The target is an RNA polymerase sigma factor, or possibly one domain of it. The site is mostly helical, mixing charged and hydrophobic side chains, and includes a short loop between helices.

Target sequence: MGASTNKPDQHLRYEAQYKLDGPDGVKALLADYTTLRQRRFLGDMAACDILIDLERAIELAALTGKQYKALRLVYFDDLSQTQAGASLGVRQDVVAQHIAVAVNKIADIYYYWASHGEGYGYTKGAI

Starting antibody Fv: VH: EVQLVESGGGLVKPGGSLRLSCAASGFTSPIPLIHWVRQTPEKRLEWVATIRLSTGDTYFPDSVKGRFTISRDNAKNSLYLQMNSLRAEDTAVYYCARLFSSFDGRTRGYKAVWGQGTTVTVSS VL: DIVMTQTPLSLSVTPGQPASISCKSSQRLTTFFGRNALNWYLQKPGQSPQLLIYYASSRASGVPDRFSGSGSGTDFTLKISRVEAEDVGVYYCMQTLTVEPTFGGGTKVEIK

Computed backbone of the complex, before any changes:
């Protein structure tokens, strides 16, 4: 049960479309961010839900400043990795590494939620 | 009621070591991140450590990297901050905290949780 | 990393008078989702910090409406419309944008 308060299947359809517990699914979601924003603006409840979950996952991913900036430049400012590297003062392969780590950290949050989402009462006191 | 309780503070000489504990209780959902933050005698707050509980990955500022580590004991539902090669500037009240939460598992809203703190004094 | 500059360092306020605290960051805290990754905490004497405001302007549960937060980007303000004796303590802003949270230097609020 991601960010959805869980009711119609349409609120969860993007979670099925994107396999978010792995990096490829997270990359696909990030690549579709602008489209999903537009769908949210037009009233798509599933787009609202998956974007809320994405925001939460990024917050909890504990990205470093460089990882956050690389992610922002490439997926939200629509720069190539080379252009993002120029902005950050590093080579493209360093940008690619920051993004790979960031995406894995984000996917880890979705995996962690899925692995611990049921029976929430059991998780009391767990570390 | 969600609680974090620190313990293990004390007086230690420069170069010494100390292990702080953070015991958690009352959480109704998984906690992906726990932080250590210290408050200096000048009342400044400084981030000291983060652990990602899903992976065990740890993060530290340069000021403590290589000297501080985090371990956990799931049987005791506790985290430990091991502090080695202590210096006078490490003197502080140490808190464990959950700082980043717009989403506490299945709950909606924003909650931050700080323990009561444990005092570490490093002096000759 | 992200430097948080908080002013003033202290305030001495007559009960019932307003108070205003500024927090400036060295980098923009507005996320691409439109939220400001900035929290305000109050540490009352002898207590641990407690959350007052999250996302720059949202009051935490149980926080009186005399507390309000505003600002975006790099400039943020906490206002107390009428200071009460229970509001005494040290106020901190904190950025939550990255794994390395950083804090303002604190503002001590006292009653005259």
């Amino acid at each position: 049960m991601g960010a959805s308060t869980n009711k119609p299947d349409q609120h969860l359809r993007y979670e099925a479309q994107y396999k978010l517990d792995g990096p490829d699914g997270v990359k696909a979601l990030l690549a579709d961010y602008t489209t999903l924003r537009q769908r949210r603006f037009l009233g798509d409840m599933a787009a609202c839900d998956i974007l809320i979950d994405l925001e939460r996952a990024i917050e909890l991913a504990a990205l470093t400043g460089k990882q956050y900036k690389a992610l922002r430049l490439v997926y939200f400012d629509d720069l190539s990795q080379t252009q993002a590297g120029a902005s950050l003062g590093v080579r493209q392969d360093v940008v690619a590494q920051h993004i790979a780590v960031a995406v894995n950290k984000i996917a880890d949050i979705y995996y962690y939620w899925a692995s611990h989402g049921e029976g929430y009462g059991y998780t009391k006191g767990a570390i | 009621e969600v609680q974090l309780v620190e313990s293990g503070g004390g007086l230690v000489k420069p170069g010494g070591s100390l292990r702080l504990s953070c015991a958690a209780s009352g959480f109704t959902s998984p906690i992906p991140l726990i932080h250590w933050v210290r408050q200096t005698p000048e009342k400044r707050l400084e981030w000291v450590a983060t652990i990602r509980l899903s992976t065990g990955d740890t993060y530290f500022p340069d000021s403590v990297k290589g000297r501080f580590t985090i371990s956990r004991d799931n049987a005791k539902n506790s985290l430990y901050l091991q502090m080695n090669s202590l210096r006078a500037e490490d003197t502080a009240v140490y808190y464990c905290a959950r700082l980043f939460s717009s989403f506490d598992g299945r709950t909606r809203g924003y909650k931050a949780v700080w323990g009561q703190g444990t005092t570490v004094t490093v002096s000759s | 990393d992200i430097v948080m500059t908080q002013t003033p360092l202290s305030l001495s306020v007559t009960p019932g008078q307003p108070a205003s605290i500024s927090c400036k960051s060295s980098q923009r805290l507005t996320t691409f989702f439109g939220r400001n990754a900035l929290n305000w905490y109050l540490q009352k004497p002898g207590q641990s910090p407690q959350l007052l405001i999250y996302y720059a302007s949202s009051r935490a549960s149980g926080v009186p409406d005399r507390f309000s937060g505003s600002g975006s980007g790099t400039d943020f303000t906490l206002k107390i419309s009428r200071v009460e004796a229970e509001d005494v303590g040290v106020y901190y802003c904190m950025q939550t944008l990255t794994v390395e949270p950083t804090f303002g230097g604190g503002t001590k609020v006292e009653i005259k």

Binder residues carry H: for the heavy chain or L: for the light chain, and target residues have no prefix. Numbering is sequential along each chain. Every structure and outcome here is computed, with nothing measured in a laboratory. Each candidate is made from, and compared with, the best design so far, called the working design.

## Candidate 1

What do two polar replacements, H:I31N and L:V99T, do?

Result: The pair is predicted to be neutral and is not kept. In CDR-L3, threonine still lies against the target loop A62–T64 but loses the backbone hydrogen bond to L63. The binder shifts, bringing H:N31 against L60 and breaking the bond from H:Y59 to K105. Gains and losses may cancel.

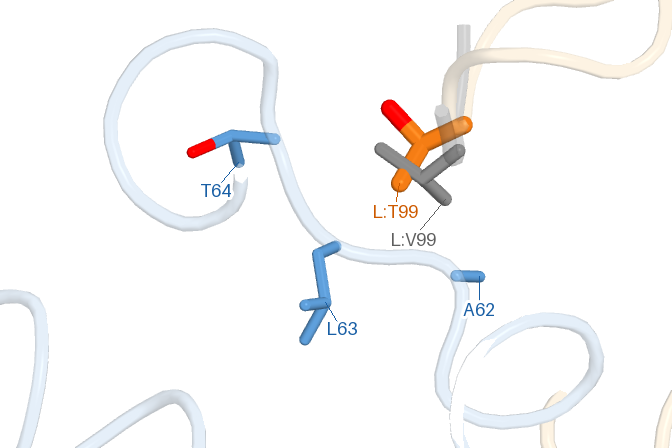
L:V99T beside A62, L63 and T64, with the old side chain gray, the new one orange and target residues blue. Dashes in these pictures mark polar contacts in a single prediction; the description keeps to bonds found in a majority of the models.

## Candidate 2

How do H:T28F and H:S54K fare?

Result: They come out behind in the prediction. Neither residue at H:28 holds a steady contact. In CDR-H2, lysine gives up serine's hydrogen bond to D108 and forms no salt bridge in exchange, so an opposite charge nearby does not guarantee pairing. Elsewhere, H:P32 leaves Y112 and H:R106 leaves Y120.

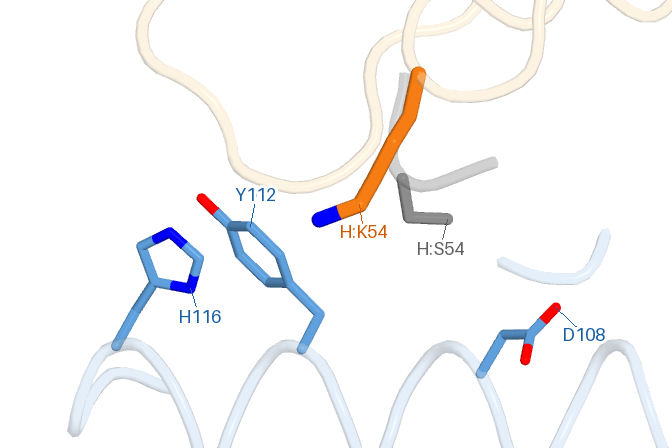
H:S54K with D108, Y112 and H116.

## Candidate 3

What happens when three arginines change, through H:R52Y, H:R108Y and L:R35E?

Result: The combination is predicted to be strongly deleterious, and the binder cannot be placed reliably. Previously, H:R52 formed a salt bridge with D108, and L:R35 with E55. Removing both, and putting an acid near E55, plausibly outweighs any relief of repulsion between H:R108 and R56.

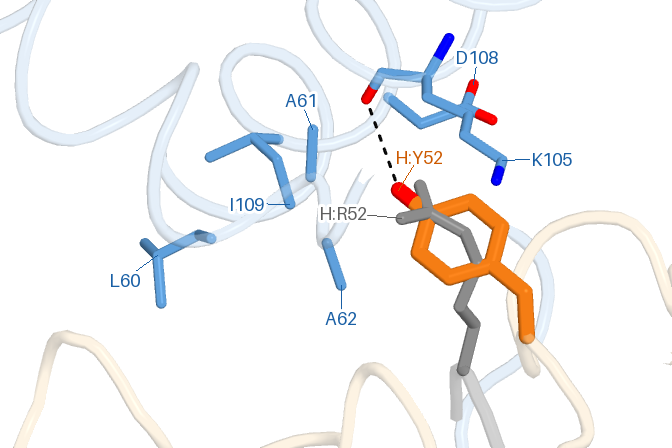
H:R52Y with target residues including A61, K105 and D108.

## Candidate 4

Do the milder mutations H:Y59H and L:V99I matter?

Result: This candidate falls behind in the prediction. Isoleucine preserves valine's loop contacts, but the shorter histidine only grazes K105, where tyrosine made a hydrogen bond. The binder also shifts, losing contacts with Y120 and I58 while gaining one with F76. Either mutation could contribute.

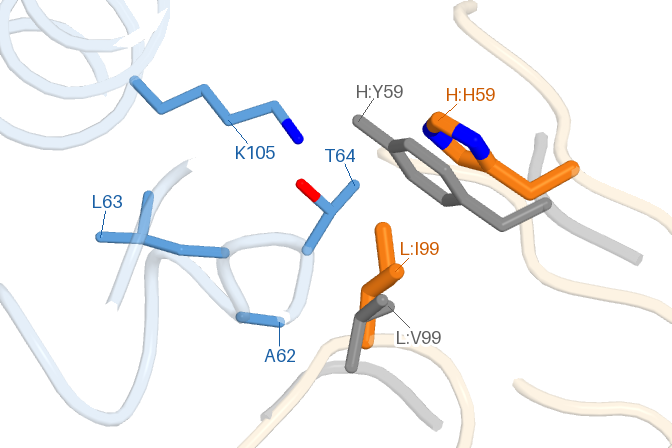
L:V99I and H:Y59H with A62, L63, T64 and K105.

## Candidate 5

What follows from H:P32E, L:F33L and L:L97R?

Result: The predicted effect is deleterious, and no dependable complex emerges. H:P32 had rested on Y112, L:L97 on Y68, and L:F33 among Y33, L54, E55 and I58. Two new charges and a smaller hydrophobic side chain may suit these largely nonpolar contacts poorly.

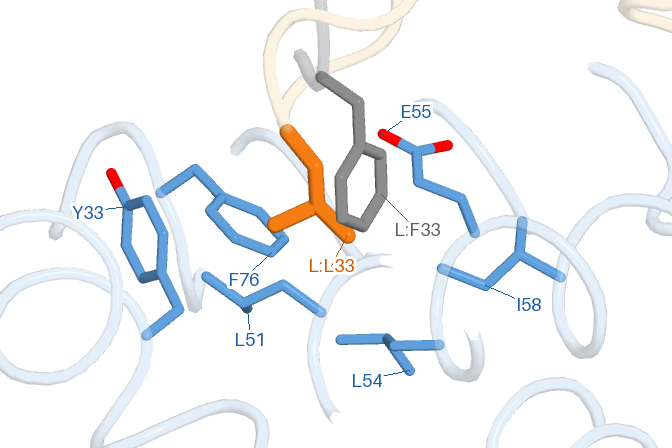
L:F33L among target residues including Y33, L54 and I58.

## Candidate 6

How does the interface respond to H:S29L, H:P30S and H:F103I?

Result: The prediction is neutral, so the starting sequence remains the working design. In CDR-H1, both new residues make backbone hydrogen bonds to Y112, replacing proline packing. In CDR-H3, isoleucine meets L60, whereas phenylalanine met R56 and W113. Lost hydrogen bonds to D108 and Y120 may offset the gains.

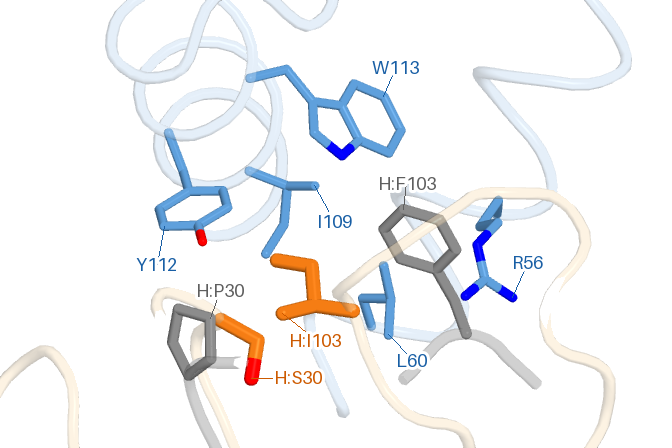
H:F103I and H:P30S near R56, L60, Y112 and W113, with the old binder laid onto the new pose.

## Candidate 7

What is the effect of H:D104Y with L:T98V?

Result: The pair comes out ahead in the prediction and becomes the working design. Aspartate had no stable partner, while tyrosine lies against W113, which H:F103 releases. Valine, similar to threonine in shape, keeps the contacts with T64 and G65. H:R106 moves from Y120 to D49. The new aromatic contact may help, though neither mutation is tested alone.

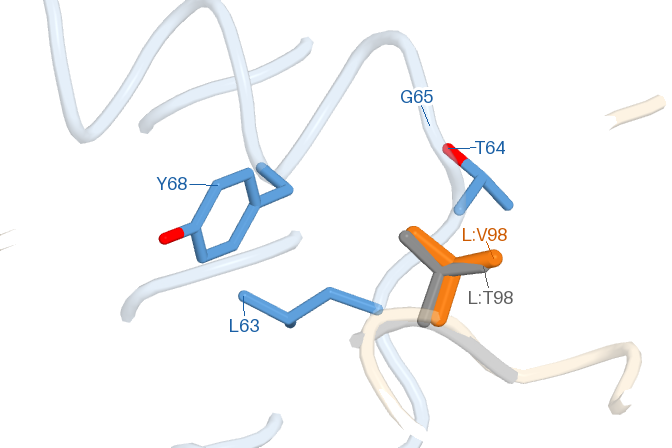
L:T98V with L63, T64, G65 and Y68.

## Candidate 8

Where do H:L33W and H:Y104N lead?

Result: They are predicted to be deleterious. Tryptophan retains leucine's contacts with L60 and A62, adding A61 and a hydrogen bond to the L60 backbone. Asparagine still touches W113 and also bonds to the E118 backbone. These apparent gains leave the outcome unexplained.

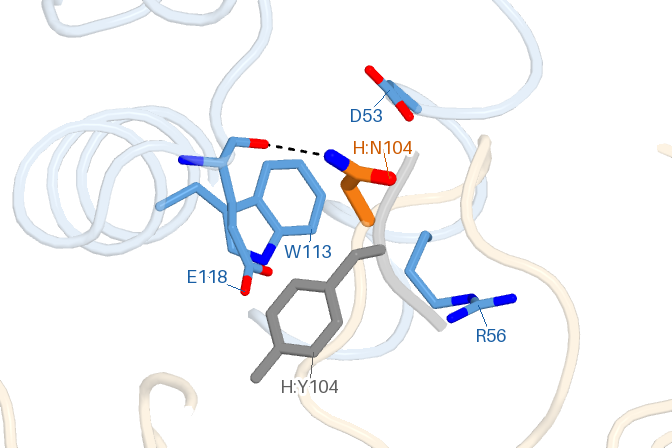
H:Y104N with D53, R56, W113 and E118.

## Candidate 9

What comes of combining H:T55K and L:F32P?

Result: This candidate comes out far ahead in the prediction, and both mutations are carried forward. In CDR-H2, lysine reaches the acidic D108, which threonine scarcely met. In CDR-L1, proline keeps phenylalanine's contacts with R72 and F76 and regains a backbone hydrogen bond to Y33 seen in the starting design. Complementary charge and a stiffer loop may outweigh the loss of H:R52's hydrogen bonds to the target backbone.

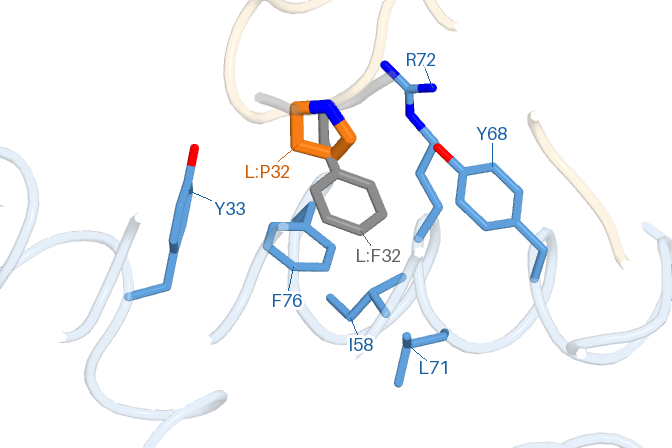
L:F32P with target residues including Y33, R72 and F76.

## Candidate 10

How much changes with H:P30G and H:R106Y?

Result: The candidate finishes about level in the prediction and is set aside. Glycine loses most of proline's contact with Y112, H116 and E118. Tyrosine trades arginine's salt bridges with E15, D49 and D53 for contact with I52. New backbone hydrogen bonds from H:G105 to D53 and R56 may compensate.

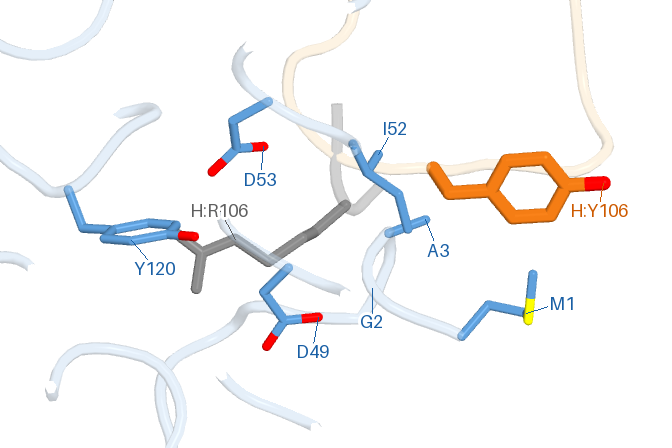
H:R106Y with target residues including D49, I52 and D53.

## Candidate 11

What if CDR-H3 takes H:Y104P, H:G105Q and H:R106S?

Result: The set is predicted to be neutral, leaving the working design unchanged. Proline keeps W113 and E118 but loses D53 and G119, while glutamine settles against I52 and R56, which glycine only brushed. Serine replaces arginine's salt bridges with hydrogen bonding to D53. This stretch seems to tolerate quite different chemistry.

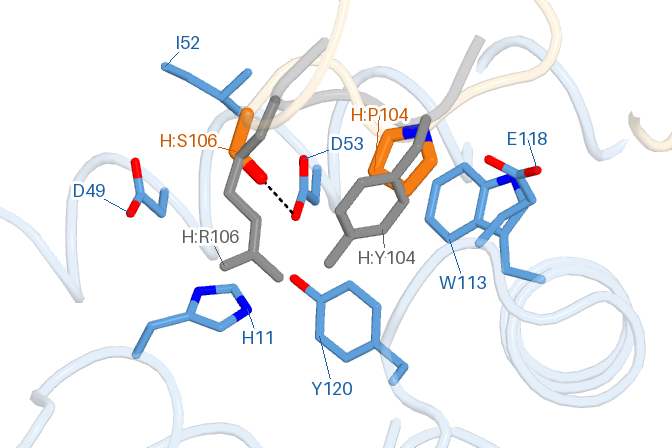
H:R106S and H:Y104P with target residues including D49, D53, W113 and E118.

## Candidate 12

How does H:R106Y fare alongside the reversion L:P32F?

Result: The pair comes out behind in the prediction. Tyrosine loses the salt bridges and finds no lasting partner. Phenylalanine adds contacts with I58 and Y68, but L:F33 loses F76 and L:V98 loses Y68. Since H:R106Y also appears in neutral candidate 10, the larger ring at L:32 is the likelier cause, perhaps by displacing its neighbors.

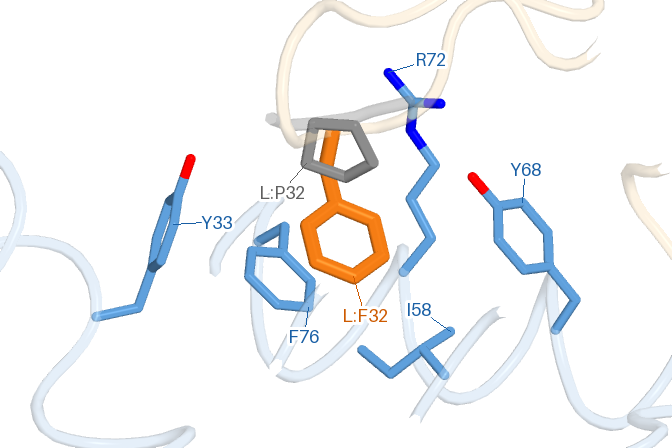
L:P32F with Y33, I58, Y68, R72 and F76.

## Candidate 13

What happens when H:Y110E and L:F33R exchange rings for charges?

Result: The predicted effect is strongly deleterious, with no trustworthy placement of the binder. H:Y110 had only skimmed E59, but L:F33 nestled among Y33, L51, L54, E55, I58 and F76. Arginine probably fits that mostly hydrophobic patch badly, and glutamate may repel E59.

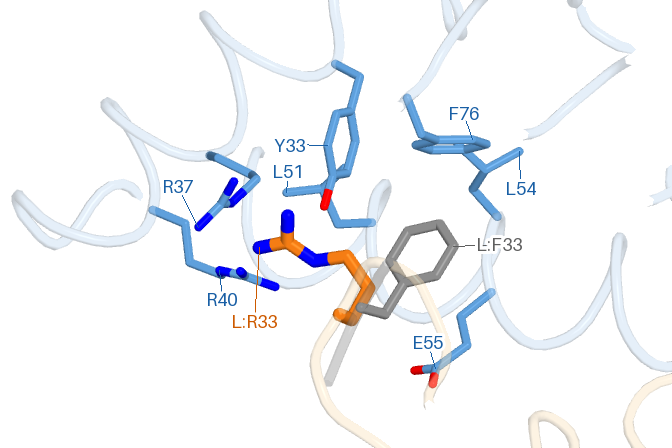
L:F33R near Y33, L51, L54, E55 and F76, with the variant laid onto the earlier design's pose.

## Candidate 14

What do H:P30A, H:P32A and H:R106K do together?

Result: They are predicted to be beneficial and join the working design. The alanines surrender most of the prolines' packing around Y112, and lysine keeps none of arginine's salt bridges. The binder shifts, placing H:I31 against Y112, H:L33 against A62 and H:Y59 against T64. The mutated residues' own contacts do not explain the gain, though a more flexible CDR-H1 might allow a better fit.

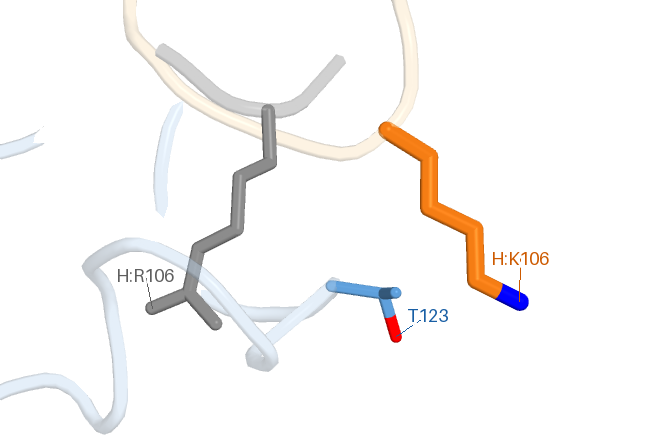
H:R106K near T123, with the old binder laid onto the new pose.

## Candidate 15

What difference do two tyrosines, H:F103Y and L:V99Y, make?

Result: The candidate lands behind in the prediction and is dropped. H:103 stays marginal, grazing R56 instead of L60, and L:Y99 keeps valine's loop contacts. However, H:Y59 and L:E100 lose T64, and L:Y55 loses its hydrogen bond to R56. Extra bulk beside the target loop may be responsible.

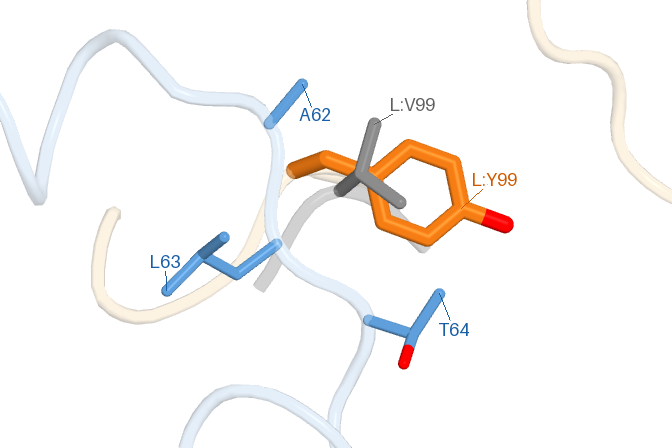
L:V99Y with A62, L63 and T64.

## The design and its interface

Candidate 14 is the best overall, far ahead of the start in the prediction. It carries H:P30A, H:P32A, H:T55K, H:D104Y, H:R106K, L:F32P and L:T98V.

Final sequence: VH: EVQLVESGGGLVKPGGSLRLSCAASGFTSAIALIHWVRQTPEKRLEWVATIRLSKGDTYFPDSVKGRFTISRDNAKNSLYLQMNSLRAEDTAVYYCARLFSSFYGKTRGYKAVWGQGTTVTVSS VL: DIVMTQTPLSLSVTPGQPASISCKSSQRLTTPFGRNALNWYLQKPGQSPQLLIYYASSRASGVPDRFSGSGSGTDFTLKISRVEAEDVGVYYCMQTLVVEPTFGGGTKVEIK

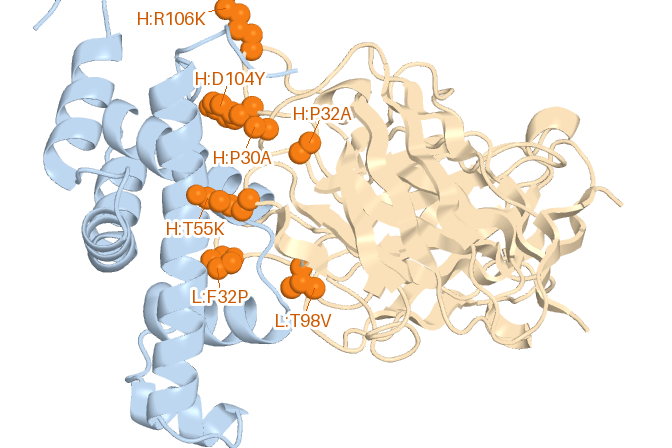
The whole final complex, with the target pale blue, the binder pale orange and side chains that differ from the start as orange spheres.

Because mutations come in groups, preferences at single positions are inferences. In CDR-L1, the predictions favor proline at L:32 against R72 and F76, phenylalanine at L:33 in the hydrophobic patch around L54 and I58, and arginine at L:35 opposite E55. In CDR-L3, they favor modest nonpolar side chains at L:97–99 along A62–G65 and Y68, with a backbone hydrogen bond to L63.

On the heavy chain, they favor positive charges at H:52 and H:55 facing D108, and tyrosine at H:59 reaching K105. Small residues suit H:30 and H:32, while H:104–106 accepts several solutions, and salt bridges from H:106 appear dispensable. The predictions disfavor charges in the hydrophobic contacts, acids facing E55 or E59, and extra bulk at L:99.